Antibody variants against a bacterial DUF86 domain-containing protein

The target was a bacterial DUF86 domain-containing protein, possibly just one domain of it. The site was a mostly helical surface with an adjoining loop, where a hydrophobic patch lay beside acidic and basic side chains. Every structure and binding outcome here was computed, and none was measured.

Target sequence: MSKALRVPDYLAHILNAMERIDRYTADMDEAGFLDNELVQDAVIRNIEVIGEASNNILRADAAFAAQHDDLPWQVMYTMRNRLSHGYDKVDLEIVWRTIQDDLPRLHSRFIEMGTTLPGSVPEETGPGQS

Starting antibody Fv: VH: QVQLVQSGAEVKKPGASVKVSCKASGYTFTEYLIHWVRQAPGQGLEWMGYILPERGRTKYNEKFKGKATMTSDTSASTAYMELSSLRSDDTAVYYCAREKGLLHRDLDYWGQGTTVTVSS VL: DIVMTQSPSTLSASVGDRVTITCKASQSIDMFLAWYQQKPGKAPKLLISDATTLRSGVPSRFSGSGSGTEFTLTISSLQPDDFATYFCQQYDTLTITFGQGTKLEIK

Backbone model:
Amino acid sequence: MSKALRVPDYLAHILNAMERIDRYTADMDEAGFLDNELVQDAVIRNIEVIGEASNNILRADAAFAAQHDDLPWQVMYTMRNRLSHGYDKVDLEIVWRTIQDDLPRLHSRFIEMGTTLPGSVPEETGPGQS
Amino acid sequence: QVQLVQSGAEVKKPGASVKVSCKASGYTFTEYLIHWVRQAPGQGLEWMGYILPERGRTKYNEKFKGKATMTSDTSASTAYMELSSLRSDDTAVYYCAREKGLLHRDLDYWGQGTTVTVSS
Amino acid sequence: DIVMTQSPSTLSASVGDRVTITCKASQSIDMFLAWYQQKPGKAPKLLISDATTLRSGVPSRFSGSGSGTEFTLTISSLQPDDFATYFCQQYDTLTITFGQGTKLEIK
């Protein structure tokens, strides 16, 4: 018995990465983020995870990505490039803006999508179980 | 439908202030950045800065620091830009525009523009 | 700041012509470029995002291409409604900048 969809695995990768970024930066302000290379590296790594998972969705199920064209699949894939400025330099101001303003909104959209996907695991009290 | 409706034209003397409003409708106001862009007569577009209404967080073009002040009133779904110490070269059309968001920073909806004329 | 340079500044063309407007960035901006159309007395209108992606409702005769430092907007067969000023805009940085504009006039 094979699983028909790999999209749920990639969506979980995206959500987990966004939640890790939130946890890593929860108690910090911009000045703290700019002074903490470990957190910077961890955040950037998880941004790359989001990008690769988004690309995997685009390649594995273009129809699914087209059904959800309110989400920026291609831009998420290239997000690491968007965060870079000049030769091999990450623009940490853009990273900070992205994790503070863009990622929380994207996370909410992915949560909403997860609750409406076909084949989602029903809640314990789902209508088909009584 | 997304719509940004700006306040009417203003005629001011040098040294005065003006406050331009930008009322948003058709979307969740607090979720999108509002940019301000000016266009002097016969000139191109010049970015002035943005505000994120939810947090009041702003970024200004360095040229306009001390000249422009961007604010918002989330209960009225309205962004504001105040220009102080007006000079004749502040004469322009001032636009508000919504950033598309979700990692897109292009400006997908624009207000109709507010003409500010500074003359003695 | 990233300087965006458009060429030509003015372009005269006839209905049915194919026209190309170029935009050059002072440094790489990857794909983070938008194109706008502005008619006299009106606000700019977004045509293209991410260098190549047409906004919904924009006619297919408009296309964008390029990446890095050089970008083009092409109108494959001009219509009367297309005579306007066109601006490019980079959004690779939080300090966004516009090209100086290209006025497309009827010949």

HC and LC mark the antibody's heavy and light chains, each numbered sequentially rather than by an antibody scheme. Each step was made on the running best, initially this Fv, and compared with it.

Step 1. Glycine in place of HC Leu102, in CDR-H3, gave a poorer predicted binder. The leucine had rested against target Pro72, Arg105 and Leu106, and without it the antibody could not be placed reliably. Glycine probably left that surface uncovered and loosened the loop.

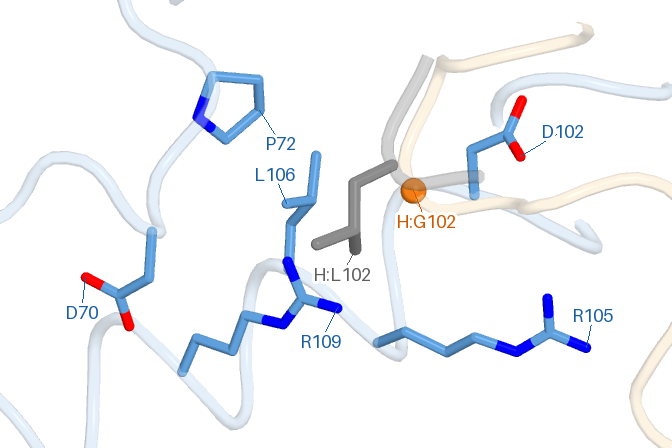
Glycine in place of HC Leu102 near target Pro72, Arg105 and Leu106, with the old side chain gray, the new residue orange and the target blue. The close-ups each come from a single predicted structure, whose polar contacts are dashed; only those that persist from model to model count as bonds in the text.

Step 2. Asparagine in place of HC Leu33 (CDR-H1), with valine in place of LC Thr93 (CDR-L3), left predicted affinity about the same. HC residue 33 traded a glancing contact with target Arg97 for one with target Arg105, while LC residue 93 still brushed target Ile94. The HC Leu103 backbone gained a hydrogen bond to target Asp102, to no evident benefit, and the start remained the running best.

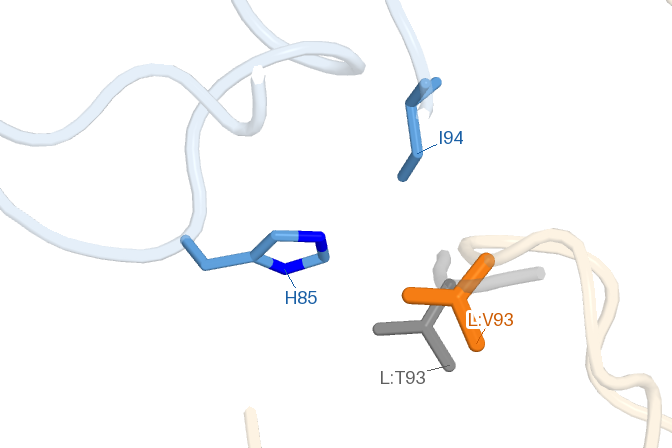
Valine in place of LC Thr93, beside target His85 and Ile94.

Step 3. With tryptophan in place of HC Arg57 (CDR-H2) and glutamine in place of LC Tyr91 (CDR-L3), the modelled interaction got much weaker. The arginine had formed a salt bridge with target Asp101, and the tyrosine had lain against target Arg82. No dependable pose emerged, and losing either the charge pair or the aromatic packing could have been responsible.

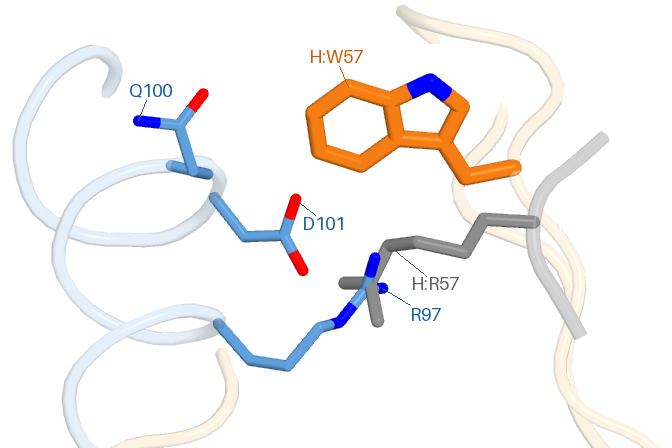
Tryptophan in place of HC Arg57, with target Arg97, Gln100 and Asp101.

Step 4. Lysine in place of HC Arg105, in CDR-H3, was predicted to be harmless. The arginine had sat close to the like charges of target Arg82 and Arg97, whereas lysine only grazed target Asp102. Any relief of repulsion was apparently too small to matter, and the swap was not kept.

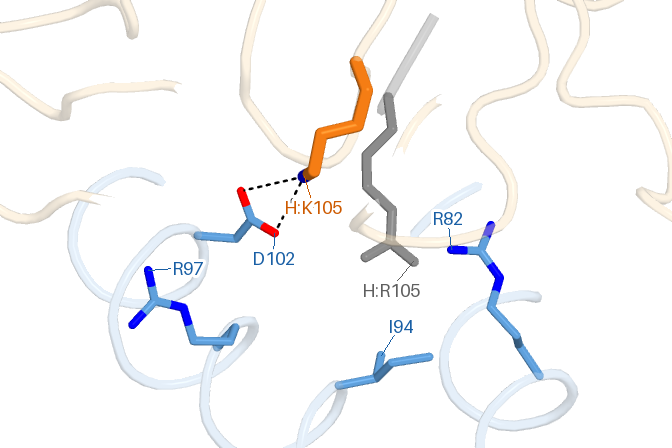
Lysine in place of HC Arg105, among target Arg82, Arg97 and Asp102.

Step 5. Glutamine in place of both HC Glu99 (CDR-H3) and LC Asp30 (CDR-L1) came out far behind in the prediction. The glutamate had made a salt bridge with target Arg97, while the aspartate had scarcely reached target Asn81. The variant had no trustworthy pose. Neutralizing the bridge seemed the likelier cause, though the swaps were not separated.

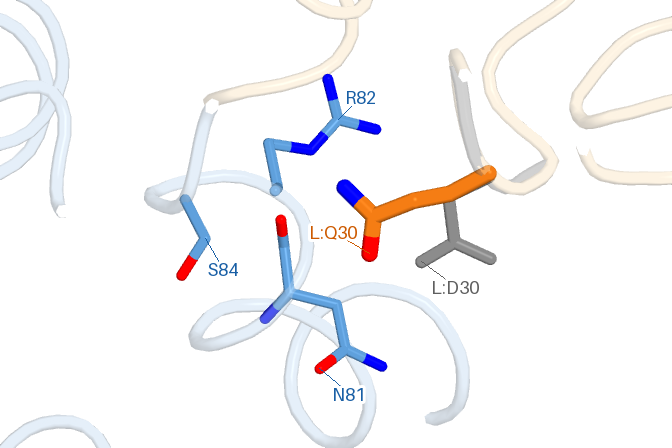
Glutamine in place of LC Asp30, laid onto the earlier design's pose near target Asn81, Arg82 and Ser84.

Step 6. With arginine in place of both LC Asp50 (CDR-L2) and LC Asp92 (CDR-L3), predicted affinity decreased. The first aspartate had lightly touched target Arg82, and the second had hydrogen-bonded to target His85. The new pose was uncertain, but two charge reversals near target Arg82 plausibly turned attraction into repulsion.

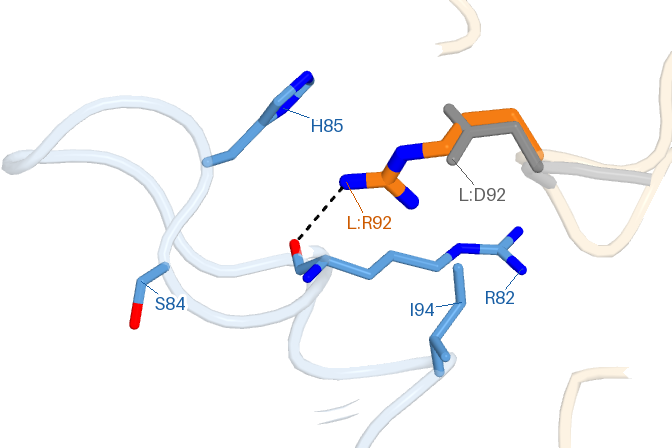
Arginine in place of LC Asp92, with target Arg82, Ser84 and His85.

Step 7. Tryptophan in place of HC Glu31 (CDR-H1) and valine in place of HC Arg57 made a much poorer predicted binder. HC Glu31 had bonded to target Arg105 through its backbone, which tryptophan could in principle also do, but valine could not replace the salt bridge to target Asp101. The complex could not be modelled with confidence. This echoed step 3, although HC Arg57 was never changed alone.

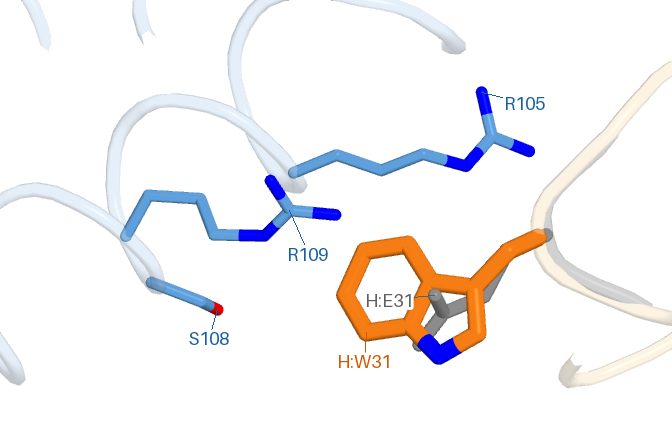
Tryptophan in place of HC Glu31, laid onto the earlier design's pose beside target Arg105, Ser108 and Arg109.

Step 8. Valine in place of HC Leu33 and arginine in place of HC Glu54 (CDR-H2) came out ahead in the prediction, giving a new running best. The glutamate had lacked a steady partner, whereas arginine formed a salt bridge with target Asp101, and valine brushed target Arg97 and Asp101. HC Tyr32 also settled against target Arg105, and the HC Leu102 backbone bonded to target Asp102. Removing a negative charge near these aspartates may have helped, but neither swap was isolated.

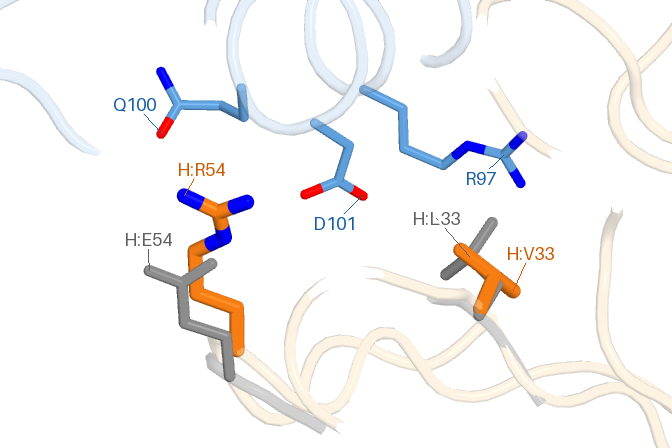
Arginine in place of HC Glu54 and valine in place of HC Leu33 near target Arg97, Gln100 and Asp101, with the old binder laid onto the new pose.

Step 9. With serine in place of HC Leu52 (CDR-H2) and tyrosine in place of LC Leu94 (CDR-L3), the modelled interaction got stronger, and both were carried forward. HC Leu52 had leaned on target Asp101, and serine offered a hydrogen bond instead, probably a better match for a carboxylate. The tyrosine lay against target Glu93, where leucine had also reached Ile94 and Arg97. HC Val33 closed onto target Asp101 and HC Tyr50 bonded to target Arg97, though HC Arg57 drew near that same positive charge. The gain belonged to the pair.

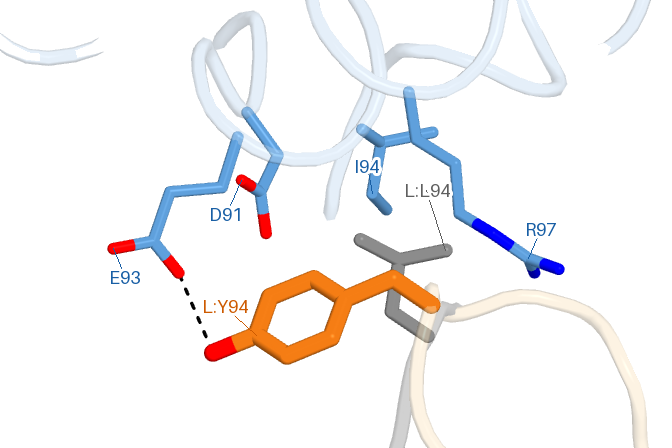
Tyrosine in place of LC Leu94, with target Glu93, Ile94 and Arg97.

Step 10. Isoleucine in place of HC Val33 and threonine in place of LC Tyr94 came out level in the prediction and were not kept. Isoleucine reached target Arg97 as well as Asp101, and threonine covered target Glu93 and Ile94. The HC Tyr50 hydrogen bond and a salt bridge from HC Arg105 to target Asp102 disappeared, but so did the close approach of HC Arg57 to target Arg97. Gains and losses may have cancelled.

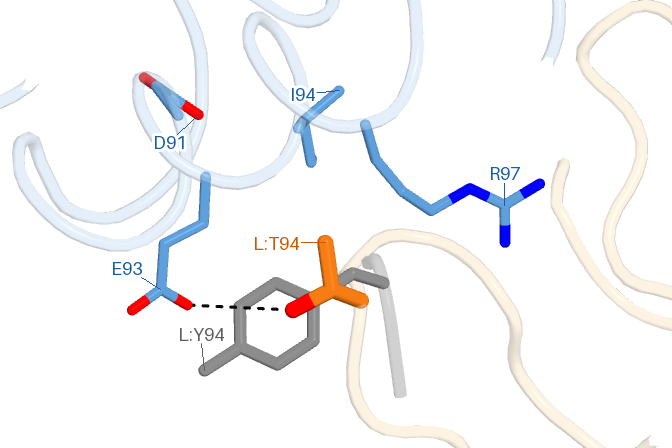
Threonine in place of LC Tyr94, beside target Glu93, Ile94 and Arg97.

Step 11. Aspartate in place of HC His104 (CDR-H3) and glycine in place of LC Thr93 were predicted to be harmless together, and the running best stood. The histidine had only skimmed target Pro72 and Val75, and aspartate found no steady partner. Glycine grazed target Ile94 as threonine had, and HC Arg105 gained a hydrogen bond to target Thr98. Both old side chains seemed to contribute little.

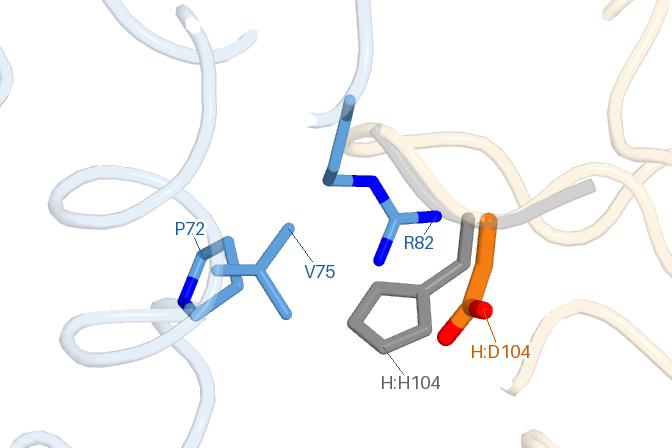
Aspartate in place of HC His104, with target Pro72, Val75 and Arg82.

Step 12. Glycine in place of HC Ser52 and histidine in place of HC Glu99 were predicted to be very harmful. Glycine lacked the hydroxyl that had bonded to target Asp101, and histidine lacked the negative charge that had paired with target Arg97. No reliable pose was found. As in step 5, the result suggested that the glutamate mattered, despite its nearness to target Asp102, but the lost serine may have shared the blame.

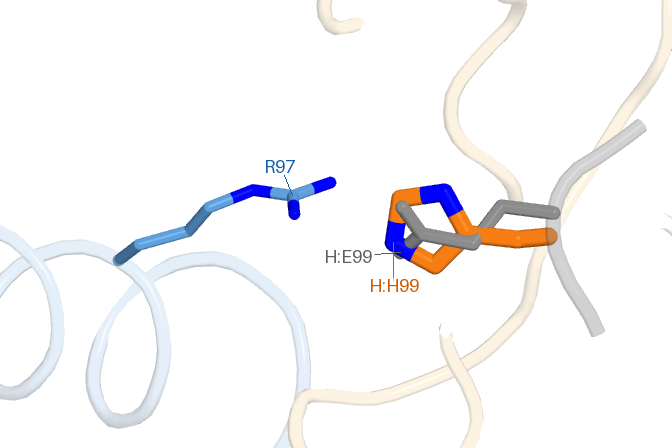
Histidine in place of HC Glu99, laid onto the earlier design's pose beside target Arg97.

Step 13. Lysine in place of HC Arg54 increased predicted affinity and joined the running best. By then the arginine no longer bridged to target Asp101 and only brushed target Gln100 and Pro104. Lysine kept the charge but touched nothing consistently, so the contacts did not explain the gain.

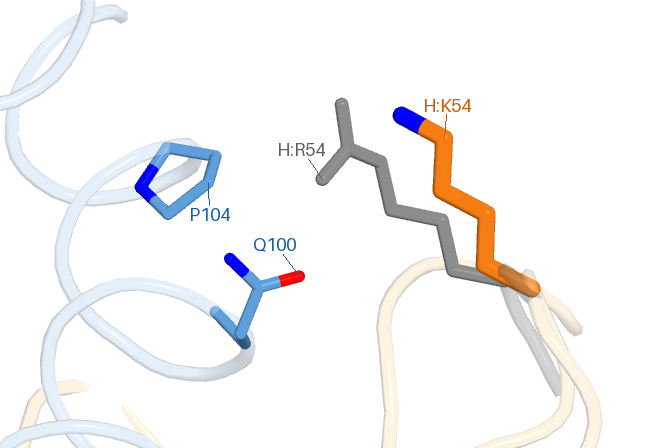
Lysine in place of HC Arg54, near target Gln100 and Pro104.

Step 14. Leucine in place of LC Tyr94, restoring the starting residue, left the modelled interaction about as strong. Leucine added target Arg97 to the tyrosine's partners, by then target Glu93 and Ile94. Meanwhile HC Leu102 drew away from target Pro72, and HC Arg105 lost its packing on target Arg97 and its bridge to target Asp102. The trade appeared even, and tyrosine stayed.

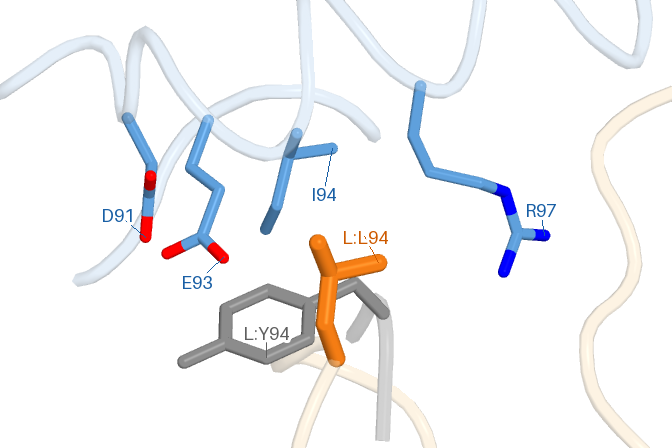
Leucine in place of LC Tyr94, with target Glu93, Ile94 and Arg97.

Step 15. With arginine in place of HC Tyr32, in CDR-H1, predicted affinity decreased sharply. Both side chains lay against target Arg105, but arginine brought a like charge where there had been a neutral ring, and repulsion was the likely cost. The HC Glu31 backbone bond to that residue was lost, as was the bridge from HC Arg105 to target Asp102. A new contact between LC Phe32 and target Thr78 did not compensate.

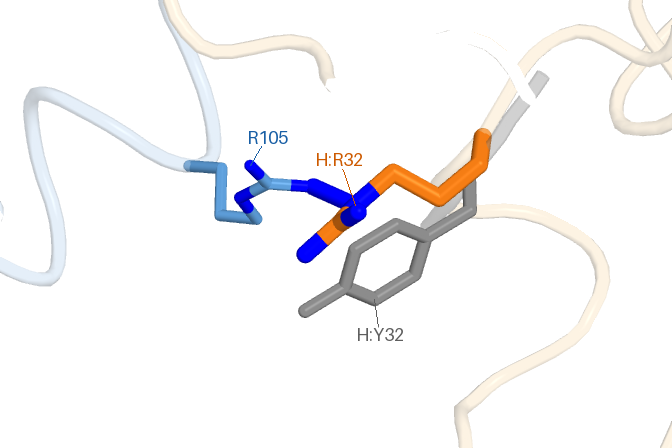
Arginine in place of HC Tyr32, beside target Arg105.

Step 16. Arginine in place of HC His104 and leucine in place of LC Tyr94 gave a better predicted binder, and both were kept. Arginine rested on target Pro72 as histidine had, and leucine again reached target Arg97. Target Arg105 gained a hydrogen bond to HC Tyr32 and lost one to the HC Glu31 backbone, while HC Arg105 lost the same contacts as in step 14. Since leucine alone had been neutral there, the gain probably came from the arginine, by itself or in combination, although its own contact did not show why.

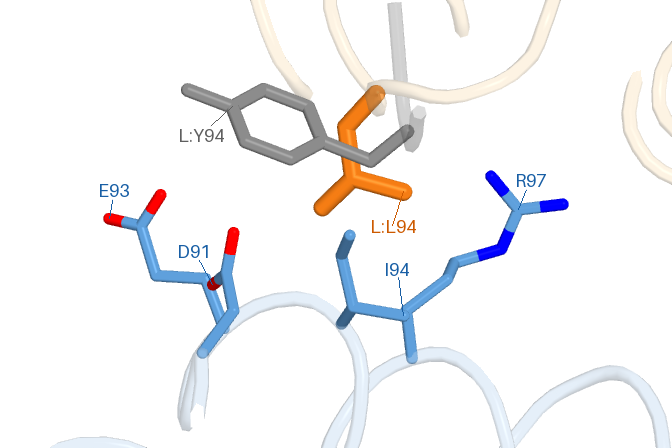
Leucine in place of LC Tyr94, among target Asp91, Glu93, Ile94 and Arg97.

The design from step 16 was the best overall and a far better predicted binder than the start. It differed by HC Val33, Ser52, Lys54 and Arg104, with the LC back at its starting sequence, and its interface was modelled with confidence.

Final antibody Fv: VH: QVQLVQSGAEVKKPGASVKVSCKASGYTFTEYVIHWVRQAPGQGLEWMGYISPKRGRTKYNEKFKGKATMTSDTSASTAYMELSSLRSDDTAVYYCAREKGLLRRDLDYWGQGTTVTVSS VL: DIVMTQSPSTLSASVGDRVTITCKASQSIDMFLAWYQQKPGKAPKLLISDATTLRSGVPSRFSGSGSGTEFTLTISSLQPDDFATYFCQQYDTLTITFGQGTKLEIK

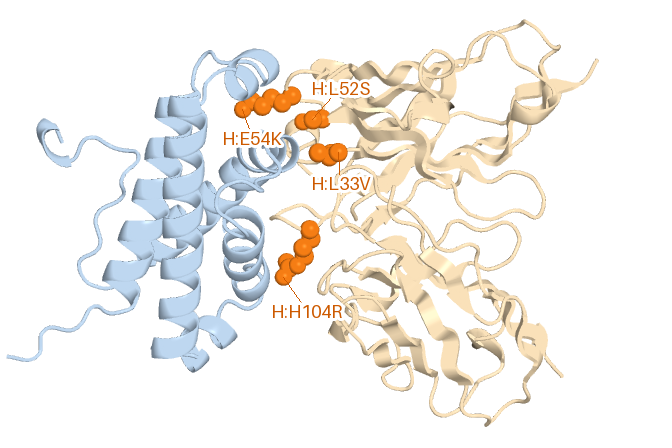
The whole final complex, with the target pale blue, the binder pale orange and the side chains that differ from the start as orange spheres.

The predictions favored hydrophobic side chains at HC Leu102 and Leu103, covering target Pro72, Val75, Met76, Met79 and Leu106, though only the first was tested. Around them they favored complementary partners: a neutral aromatic at HC 32 against target Arg105, an acid at HC 99 for target Arg97, and an arginine at HC 57 and a small hydrogen-bond donor at HC 52 for target Asp101. The last three preferences rested on paired swaps. Lysine at HC 54 and arginine at HC 104 were favored for less clear reasons, while HC 33, LC 93 and LC 94 tolerated several side chains. The predictions argued against stripping the HC Leu102 side chain, giving up the salt bridges to target Arg97 and Asp101, and adding positive charge at HC 32 or at LC 50 and 92 together, where the binder faced target arginines.